# Mutating a helical minibinder against a HigB family toxin

An arginine projecting from an alanine-rich helix was the landmark of the binding site on the target, a HigB family toxin from a type II toxin-antitoxin system of Bradyrhizobium sp. The structures and binding effects described here came from prediction, not experiment, and are plausible estimates at best.

Target sequence: MVVIGTDIVERFFAERAGHRGIDAARAQYRAWLAIAEASEWRTPQDVKRSHPKASILKGGRVVFNIKANDYRLIALVQYRDGVLMIRFFGDHDDYDKVDAETV

Starting binder, 90 residues: SEEEEAEEEAEELVASFRDFAKIIKNFLRRLEKKGLNKTKKGKRAFKLLIEVAGEIIEMLKDLIEKGLAIEEAKEVIEMYKEQIEYMDSQ

In silico complex, binder last:
């Protein structure tokens, strides 16, 4: 997949440098990014095969878990074009404040 | 207590790294099945994953040094080491 919007996640981690558990979350995000960039997800089933705990939403949106249930990454996936757009990254409290289907 | 809270937090962290090791394992198996493990794109992913797996191993070693989740952390370290060995051989 071509991944865009990584600045959203990089800013999130830069603002929280030195906080407990941030280094572990960043490591798991970087591994997620490497997998996504090397993957060819053509259907929601391809995403679920790769990440069984991911949530498939309406409007081409997928919610990935980073560092177990601590963080949510919301992506808009354009399966036809092989593009993944990161729309949101935050903890579960941040996530509760957004509409995952429209962010 | 603070000791119980620290142990529980360490166990949750180790469990999160174990779950991610399974995701990596499934990714490596899919790449090999498709013959993509020998491509430039596959090898670039391996370089990044080796780096990240090394960082995760160091975080797990830090837990062991603190006496937290020792046996679980040792098991997960071996999972990441096996994956590094596979990716290095490609």
């Amino acid at each position: 997949m071509v991944v865009i919007g990584t600045d959203i996640v990089e800013r999130f981690f830069a603002e929280r440098a030195g906080h407990r558990g941030i280094d572990a979350a960043r490591a798991q995000y970087r591994a997620w990014l490497a997998i996504a960039e090397a993957s060819e997800w053509r259907t929601p089933q391809d995403v679920k095969r790769s990440h069984p705990k991911a949530s498939i939403l309406k409007g081409g949106r997928v919610v990935f878990n980073i560092k177990a249930n601590d963080y949510r990454l919301i992506a808009l996936v354009q399966y036809r074009d092989g593009v993944l757009m990161i729309r949101f990254f935050g903890d579960h409290d941040d996530y509760d404040k957004v509409d995952a289907e429209t962010v | 207590s603070e000791e119980e809270e620290a142990e529980e937090e360490a166990e949750e962290l180790v469990a999160s790294f174990r779950d991610f090791a399974k995701i990596i394992k499934n990714f490596l198996r899919r790449l090999e099945k498709k013959g993509l493990n020998k491509t430039k794109k596959g090898k670039r992913a391996f370089k990044l994953l080796i780096e990240v797996a090394g960082e995760i191993i160091e975080m797990l070693k830090d837990l062991i040094e603190k006496g937290l989740a020792i046996e679980e952390a040792k098991e997960v370290i071996e999972m990441y080491k096996e994956q590094i060995e596979y990716m290095d051989s490609q």

Every mutation was made in the binder, and each step was built on and compared with the incumbent, the best design up to that point.

## Step 1. Position 49

With p.Leu49Ile, computed binding went down, and the starting design remained the incumbent. Leu49, on the binder's second helix, had packed against target Ala31 and Ala34, whereas isoleucine only grazed Ala34 and Ile35. Branching closer to the backbone probably suited this shallow surface less well. Binder Arg30 also lost its hold on target Ser50 and lay near the like-charged target Arg49.

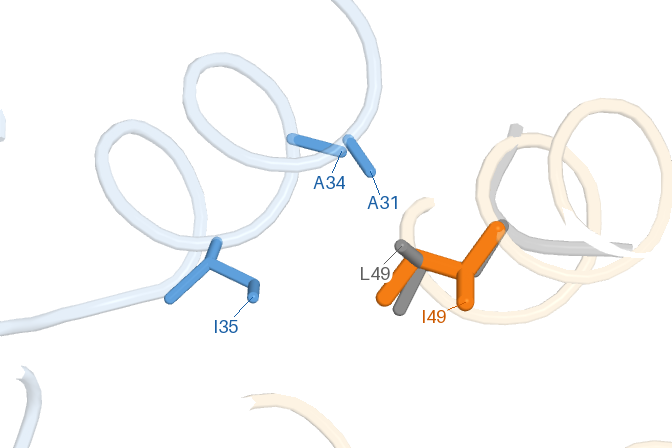
The p.Leu49Ile mutation beside target Ala31, Ala34 and Ile35, with the old side chain gray, the new one orange and target residues blue, as in all close-ups. Throughout, dashed lines are the polar contacts of just the one model drawn; the discussion ignores those that don't recur across predictions.

## Step 2. Positions 19, 20 and 30

The combination of p.Asp19Glu, p.Phe20His and p.Arg30Ile, all in the first helix, came out ahead in the prediction and became the incumbent. Glu19 preserved the salt bridge to target Lys53, while His20 kept phenylalanine's contacts with target Gln28 and Ala31 but not Trp32. Ile30 gave up arginine's hydrogen bond to target Ser50, and binder Asn26 now bonded to the backbone of target Arg49 and Ser50. Removing a positive charge near Arg49 may have helped, although no mutation could be credited individually.

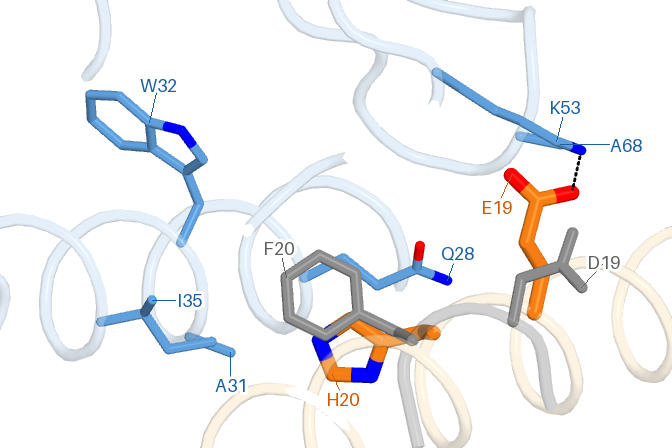
The p.Phe20His and p.Asp19Glu mutations with target Gln28, Ala31, Trp32, Ile35, Lys53 and Ala68.

## Step 3. Positions 17, 48 and 59

Together, p.Phe17Leu, p.Leu48Phe and p.Met59Gln sent computed binding sharply down and were discarded. Leu17 retained target Gln28 but no longer reached Ala24. Phe48 added target Arg30 to its contact with Ala34, and Gln59 swapped packing on target Asp23 for a hydrogen bond to its backbone. Reduced coverage at binder position 17 was one possible cause.

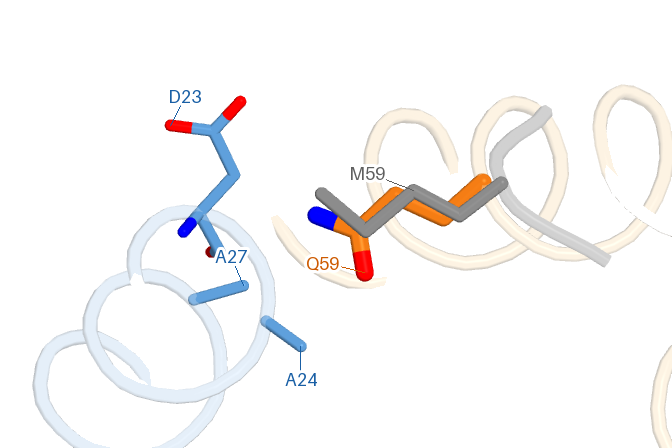
The p.Met59Gln mutation near target Asp23, Ala24 and Ala27.

## Step 4. Positions 7, 33 and 58

The prediction hardly moved with p.Glu7Lys, p.Lys33Glu and p.Glu58Ser, so the incumbent stood. Binder positions 7 and 58 had no lasting target contact before or after. Glu33 formed a new salt bridge with target Arg49, but exposed ion pairs compete with water and often contribute little.

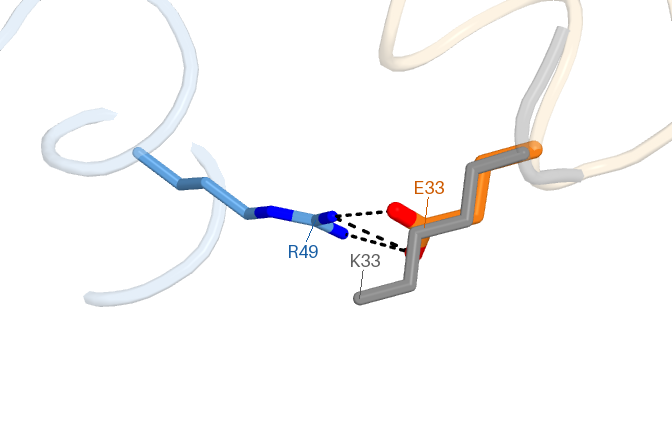
The p.Lys33Glu mutation and target Arg49.

## Step 5. Positions 17, 49 and 55

A variant carrying p.Phe17Leu, p.Leu49Pro and p.Glu55Leu was far less likely to bind, by the model, and was dropped. No reliable placement on the target emerged, leaving its contacts unknown. Proline could have distorted the second helix where Leu49 met the target's alanines, and leucine could not reproduce Glu55's salt bridge to target Arg30.

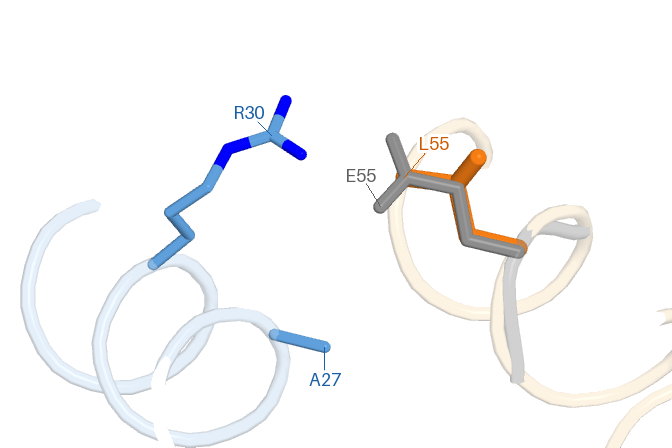
The p.Glu55Leu mutation, overlaid on the incumbent's pose, with target Ala27 and Arg30.

## Step 6. Position 20

On its own, p.His20Asn raised computed binding and was carried forward into a new incumbent. Histidine had packed against target Gln28 and Ala31; asparagine touched only Gln28. The contacts did not explain the gain, though a small amide might have fitted beside the glutamine more easily than a ring.

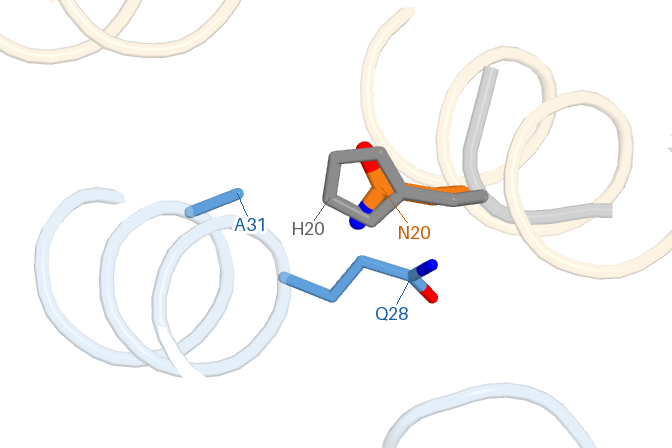
The p.His20Asn mutation beside target Gln28 and Ala31.

## Step 7. Position 51

Predicted binding was essentially unchanged by p.Glu51Gln, which was not adopted. The neutral amide lost the salt bridge to target Arg30 and merely brushed that residue. Binder Glu55 still paired with the arginine, perhaps making Glu51's charge dispensable.

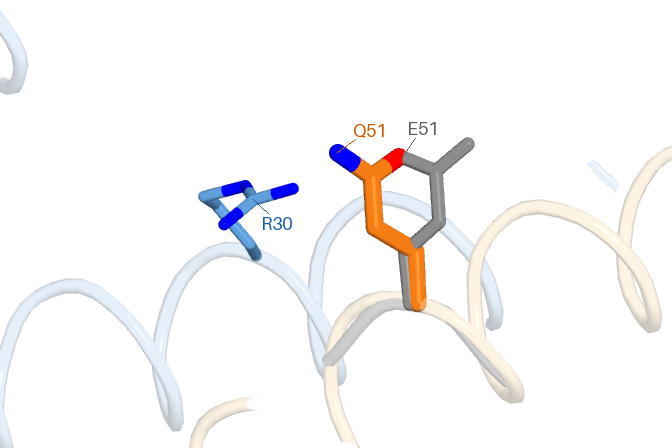
The p.Glu51Gln mutation next to target Arg30.

## Step 8. Positions 30, 49 and 59

Combining p.Ile30Trp, p.Leu49Arg and p.Met59Lys put the design far behind in the prediction, and the incumbent stayed. The model could not place this variant with confidence. Arginine would have brought a charge onto target Ala31 and Ala34, a plausible liability. Tryptophan's bulk near target Arg49 and Ser50, or lysine near Asp23 and Ala24, could also have contributed.

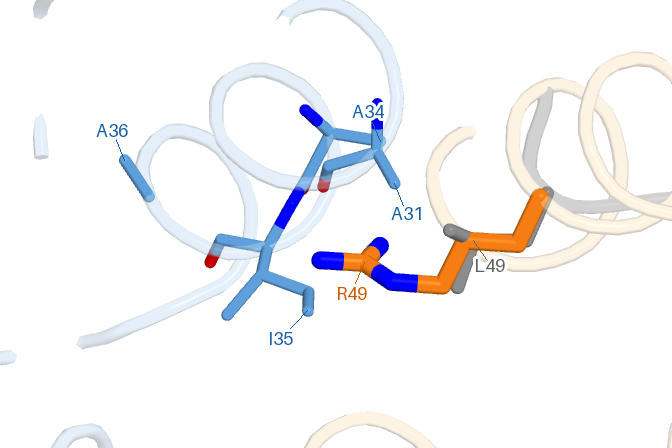
The p.Leu49Arg mutation, superimposed on the incumbent's pose, with target Ala31, Ala34, Ile35 and Ala36.

## Step 9. Position 44

The p.Arg44Tyr variant finished about level in the prediction and was set aside. Arg44, in the second helix, had only skimmed target Glu37, and tyrosine found no steady partner. Binder Glu51 also lost its salt bridge to target Arg30, again without evident cost.

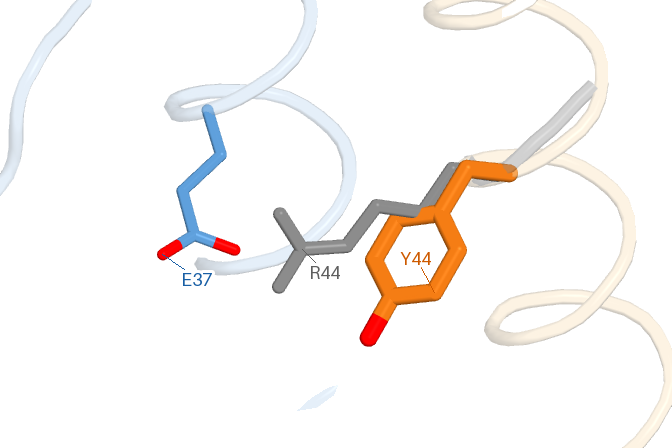
The p.Arg44Tyr mutation near target Glu37.

## Step 10. Positions 16, 17 and 34

Computed binding fell steeply with p.Ser16Leu, p.Phe17Leu and p.Lys34Tyr, and none was kept. Leu16 packed against target Lys67 and Ala68 but could not supply serine's hydrogen bond to Gln28. Leu17 lost phenylalanine's grip on target Ala24 and Gln28, and Tyr34 lost a marginal contact with target Glu40. Weaker anchoring around Gln28 seemed the likeliest explanation.

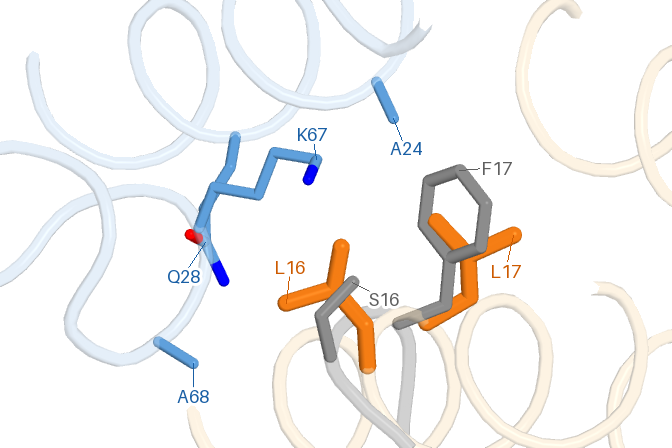
The p.Ser16Leu and p.Phe17Leu mutations with target Ala24, Gln28, Lys67 and Ala68.

## Step 11. Positions 17, 23 and 31

After p.Phe17Met, p.Ile23Asp and p.Leu31Met, the design was about as likely to bind as the incumbent, by the model, and did not replace it. Met17 touched target Ala24 and Gln28 only lightly, Asp23 rested against target His51 as isoleucine had, and binder position 31 stayed marginal to target Ala38. New packing by binder Ser16 and Glu19 on target Ala68, and by binder Ile30 on Ser50, may have offset the missing ring.

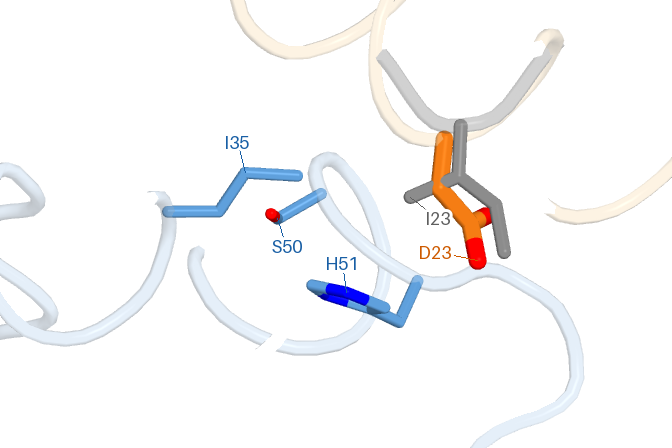
The p.Ile23Asp mutation among target Ile35, Ser50 and His51.

## Step 12. Positions 16, 27 and 55

The set p.Ser16Asn, p.Phe27Leu and p.Glu55Lys came out far behind in the prediction and was abandoned. Asn16 touched target Gln28 without hydrogen bonding, while Leu27 kept phenylalanine's partners, target Ile35 and Ala38. Lys55 lost the salt bridge to target Arg30, which its charge would tend to repel. Binder Glu19 also parted from target Lys53, suggesting a wider shift.

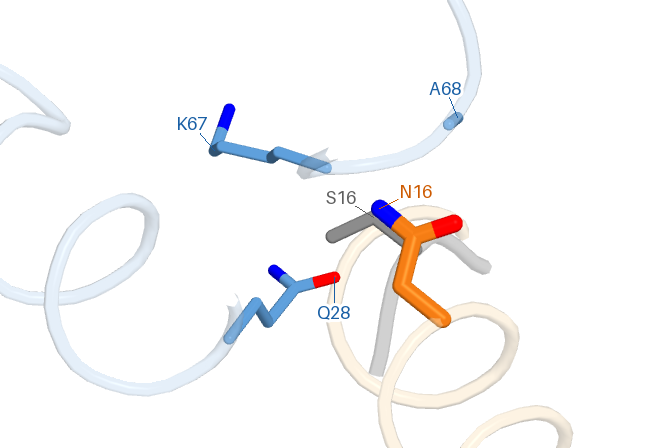
The p.Ser16Asn mutation with target Gln28, Lys67 and Ala68.

## Step 13. Position 59

Introducing p.Met59Asn left computed binding much as it was, and the incumbent held. Methionine had lain across target Asp23 and Ala24, whereas the shorter asparagine scarcely reached Ala24. Packing at this end of the second helix apparently mattered little.

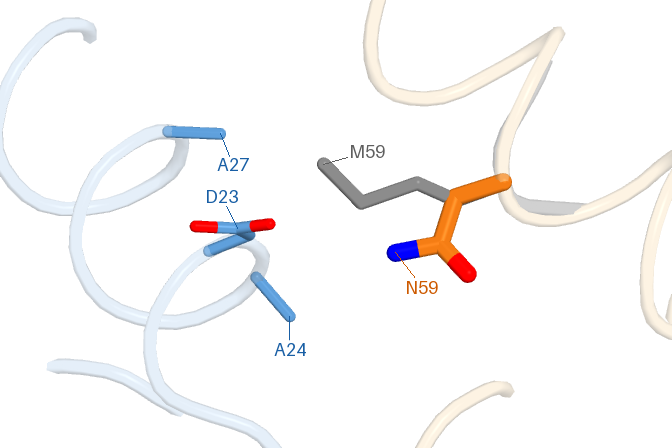
The p.Met59Asn mutation near target Asp23, Ala24 and Ala27.

## Step 14. Positions 16, 49 and 51

By the model, p.Ser16Ala, p.Leu49Trp and p.Glu51Asp made binding much less likely, so they were not retained. Ala16 lacked the hydroxyl that had bonded to target Gln28. Trp49 packed on target Ala34 but not Ala31, while Asp51 maintained the salt bridge to target Arg30. The lost hydroxyl and the bulky indole were both plausible causes.

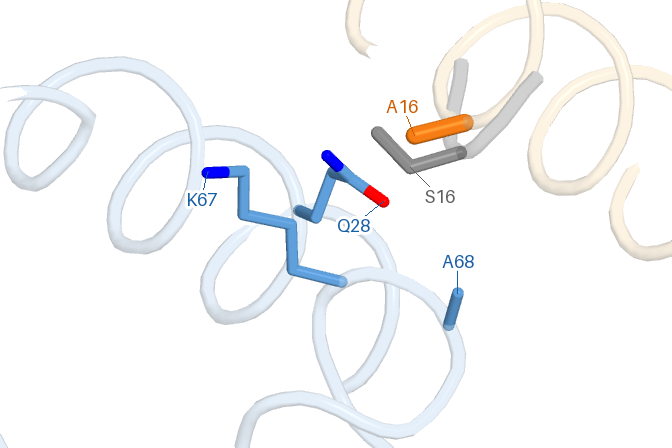
The p.Ser16Ala mutation beside target Gln28, Lys67 and Ala68.

## Step 15. Position 59

Alone, p.Met59Lys made no appreciable difference to computed binding and was not taken up. Lysine's long aliphatic stem packed against target Asp23 and Ala24, as methionine had. This tolerance pointed to the other mutations as the source of the decline in step 8.

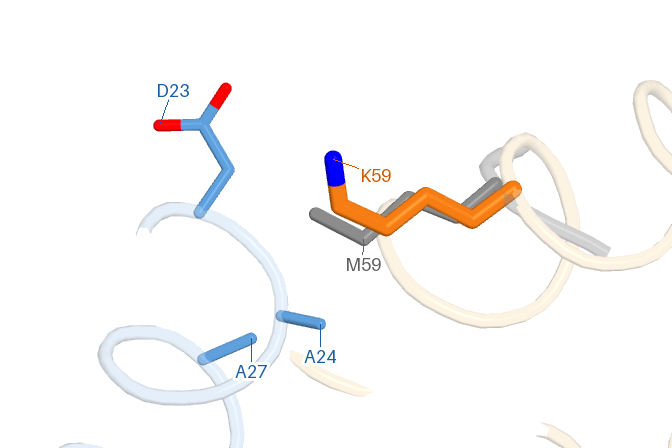
The p.Met59Lys mutation with target Asp23, Ala24 and Ala27.

## Step 16. Positions 16, 20 and 26

With p.Ser16Asn, p.Asn20Phe and p.Asn26Gln, computed binding dropped heavily, leaving the incumbent in place. Asn16 kept the hydrogen bond to target Gln28 this time, and Phe20 regained target Ala31. Gln26 bonded to the backbone of target Arg49 but no longer Ser50. Binder Phe17, Glu19 and Ile23 lost their respective contacts with target Gln28, Lys53 and His51, so the larger side chains may have displaced the first helix.

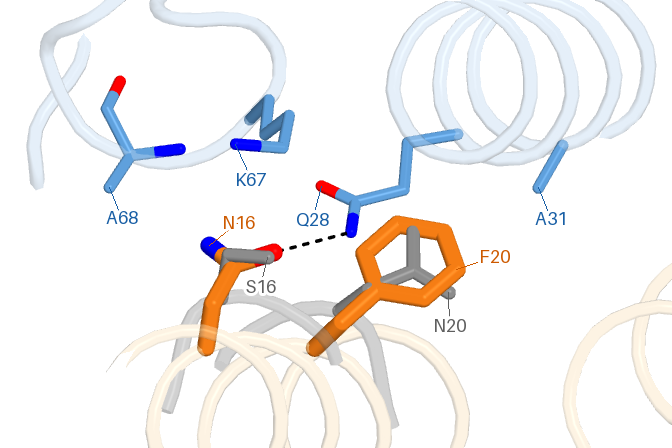
The p.Ser16Asn and p.Asn20Phe mutations with target Gln28, Ala31, Lys67 and Ala68.

## The resulting design and the target's preferences

The best design emerged from step 6 and carried p.Asp19Glu, p.Phe20Asn and p.Arg30Ile relative to the start. It came out far ahead of the starting binder in the prediction, with a confidently modelled interface.

Final binder: SEEEEAEEEAEELVASFRENAKIIKNFLRILEKKGLNKTKKGKRAFKLLIEVAGEIIEMLKDLIEKGLAIEEAKEVIEMYKEQIEYMDSQ

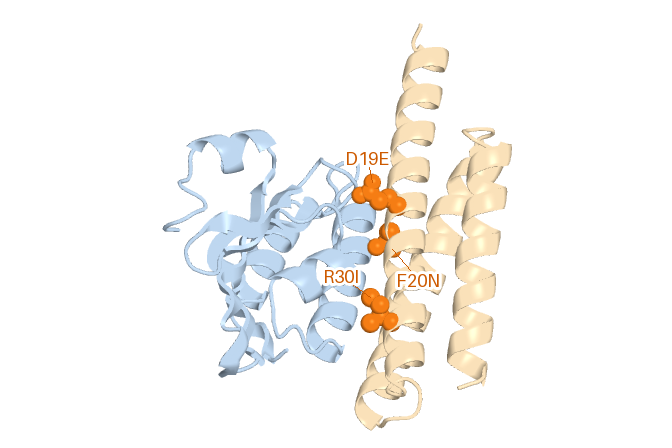
The whole final complex, with the target pale blue, the binder pale orange and side chains that differ from the start as orange spheres.

The predictions favored nonpolar coverage of the target's alanine-rich helix, with binder Leu49 on Ala31 and Ala34, flanked by Phe27, Leu48, Val52 and Ile56. Even isoleucine at binder position 49 lowered computed binding, and variants containing proline, arginine or tryptophan there fell far behind.

Around target Gln28, the model favored binder Ser16, Phe17 and the small, polar Asn20. Every variant that replaced Ser16 or introduced Leu17 fared much worse, though always alongside other mutations; Met17 was tolerated in one combination.

The favored design also paired binder Glu55 with target Arg30 and binder Glu19 with target Lys53, and placed binder Asn26 against the backbone of target Arg49 and Ser50. Binder positions 44, 51 and 59 accepted the single mutations tried. On these predictions, the changes to avoid were reshaping Leu49 and, more tentatively, crowding target Gln28 or setting positive charge against the target's Arg30 and Arg49.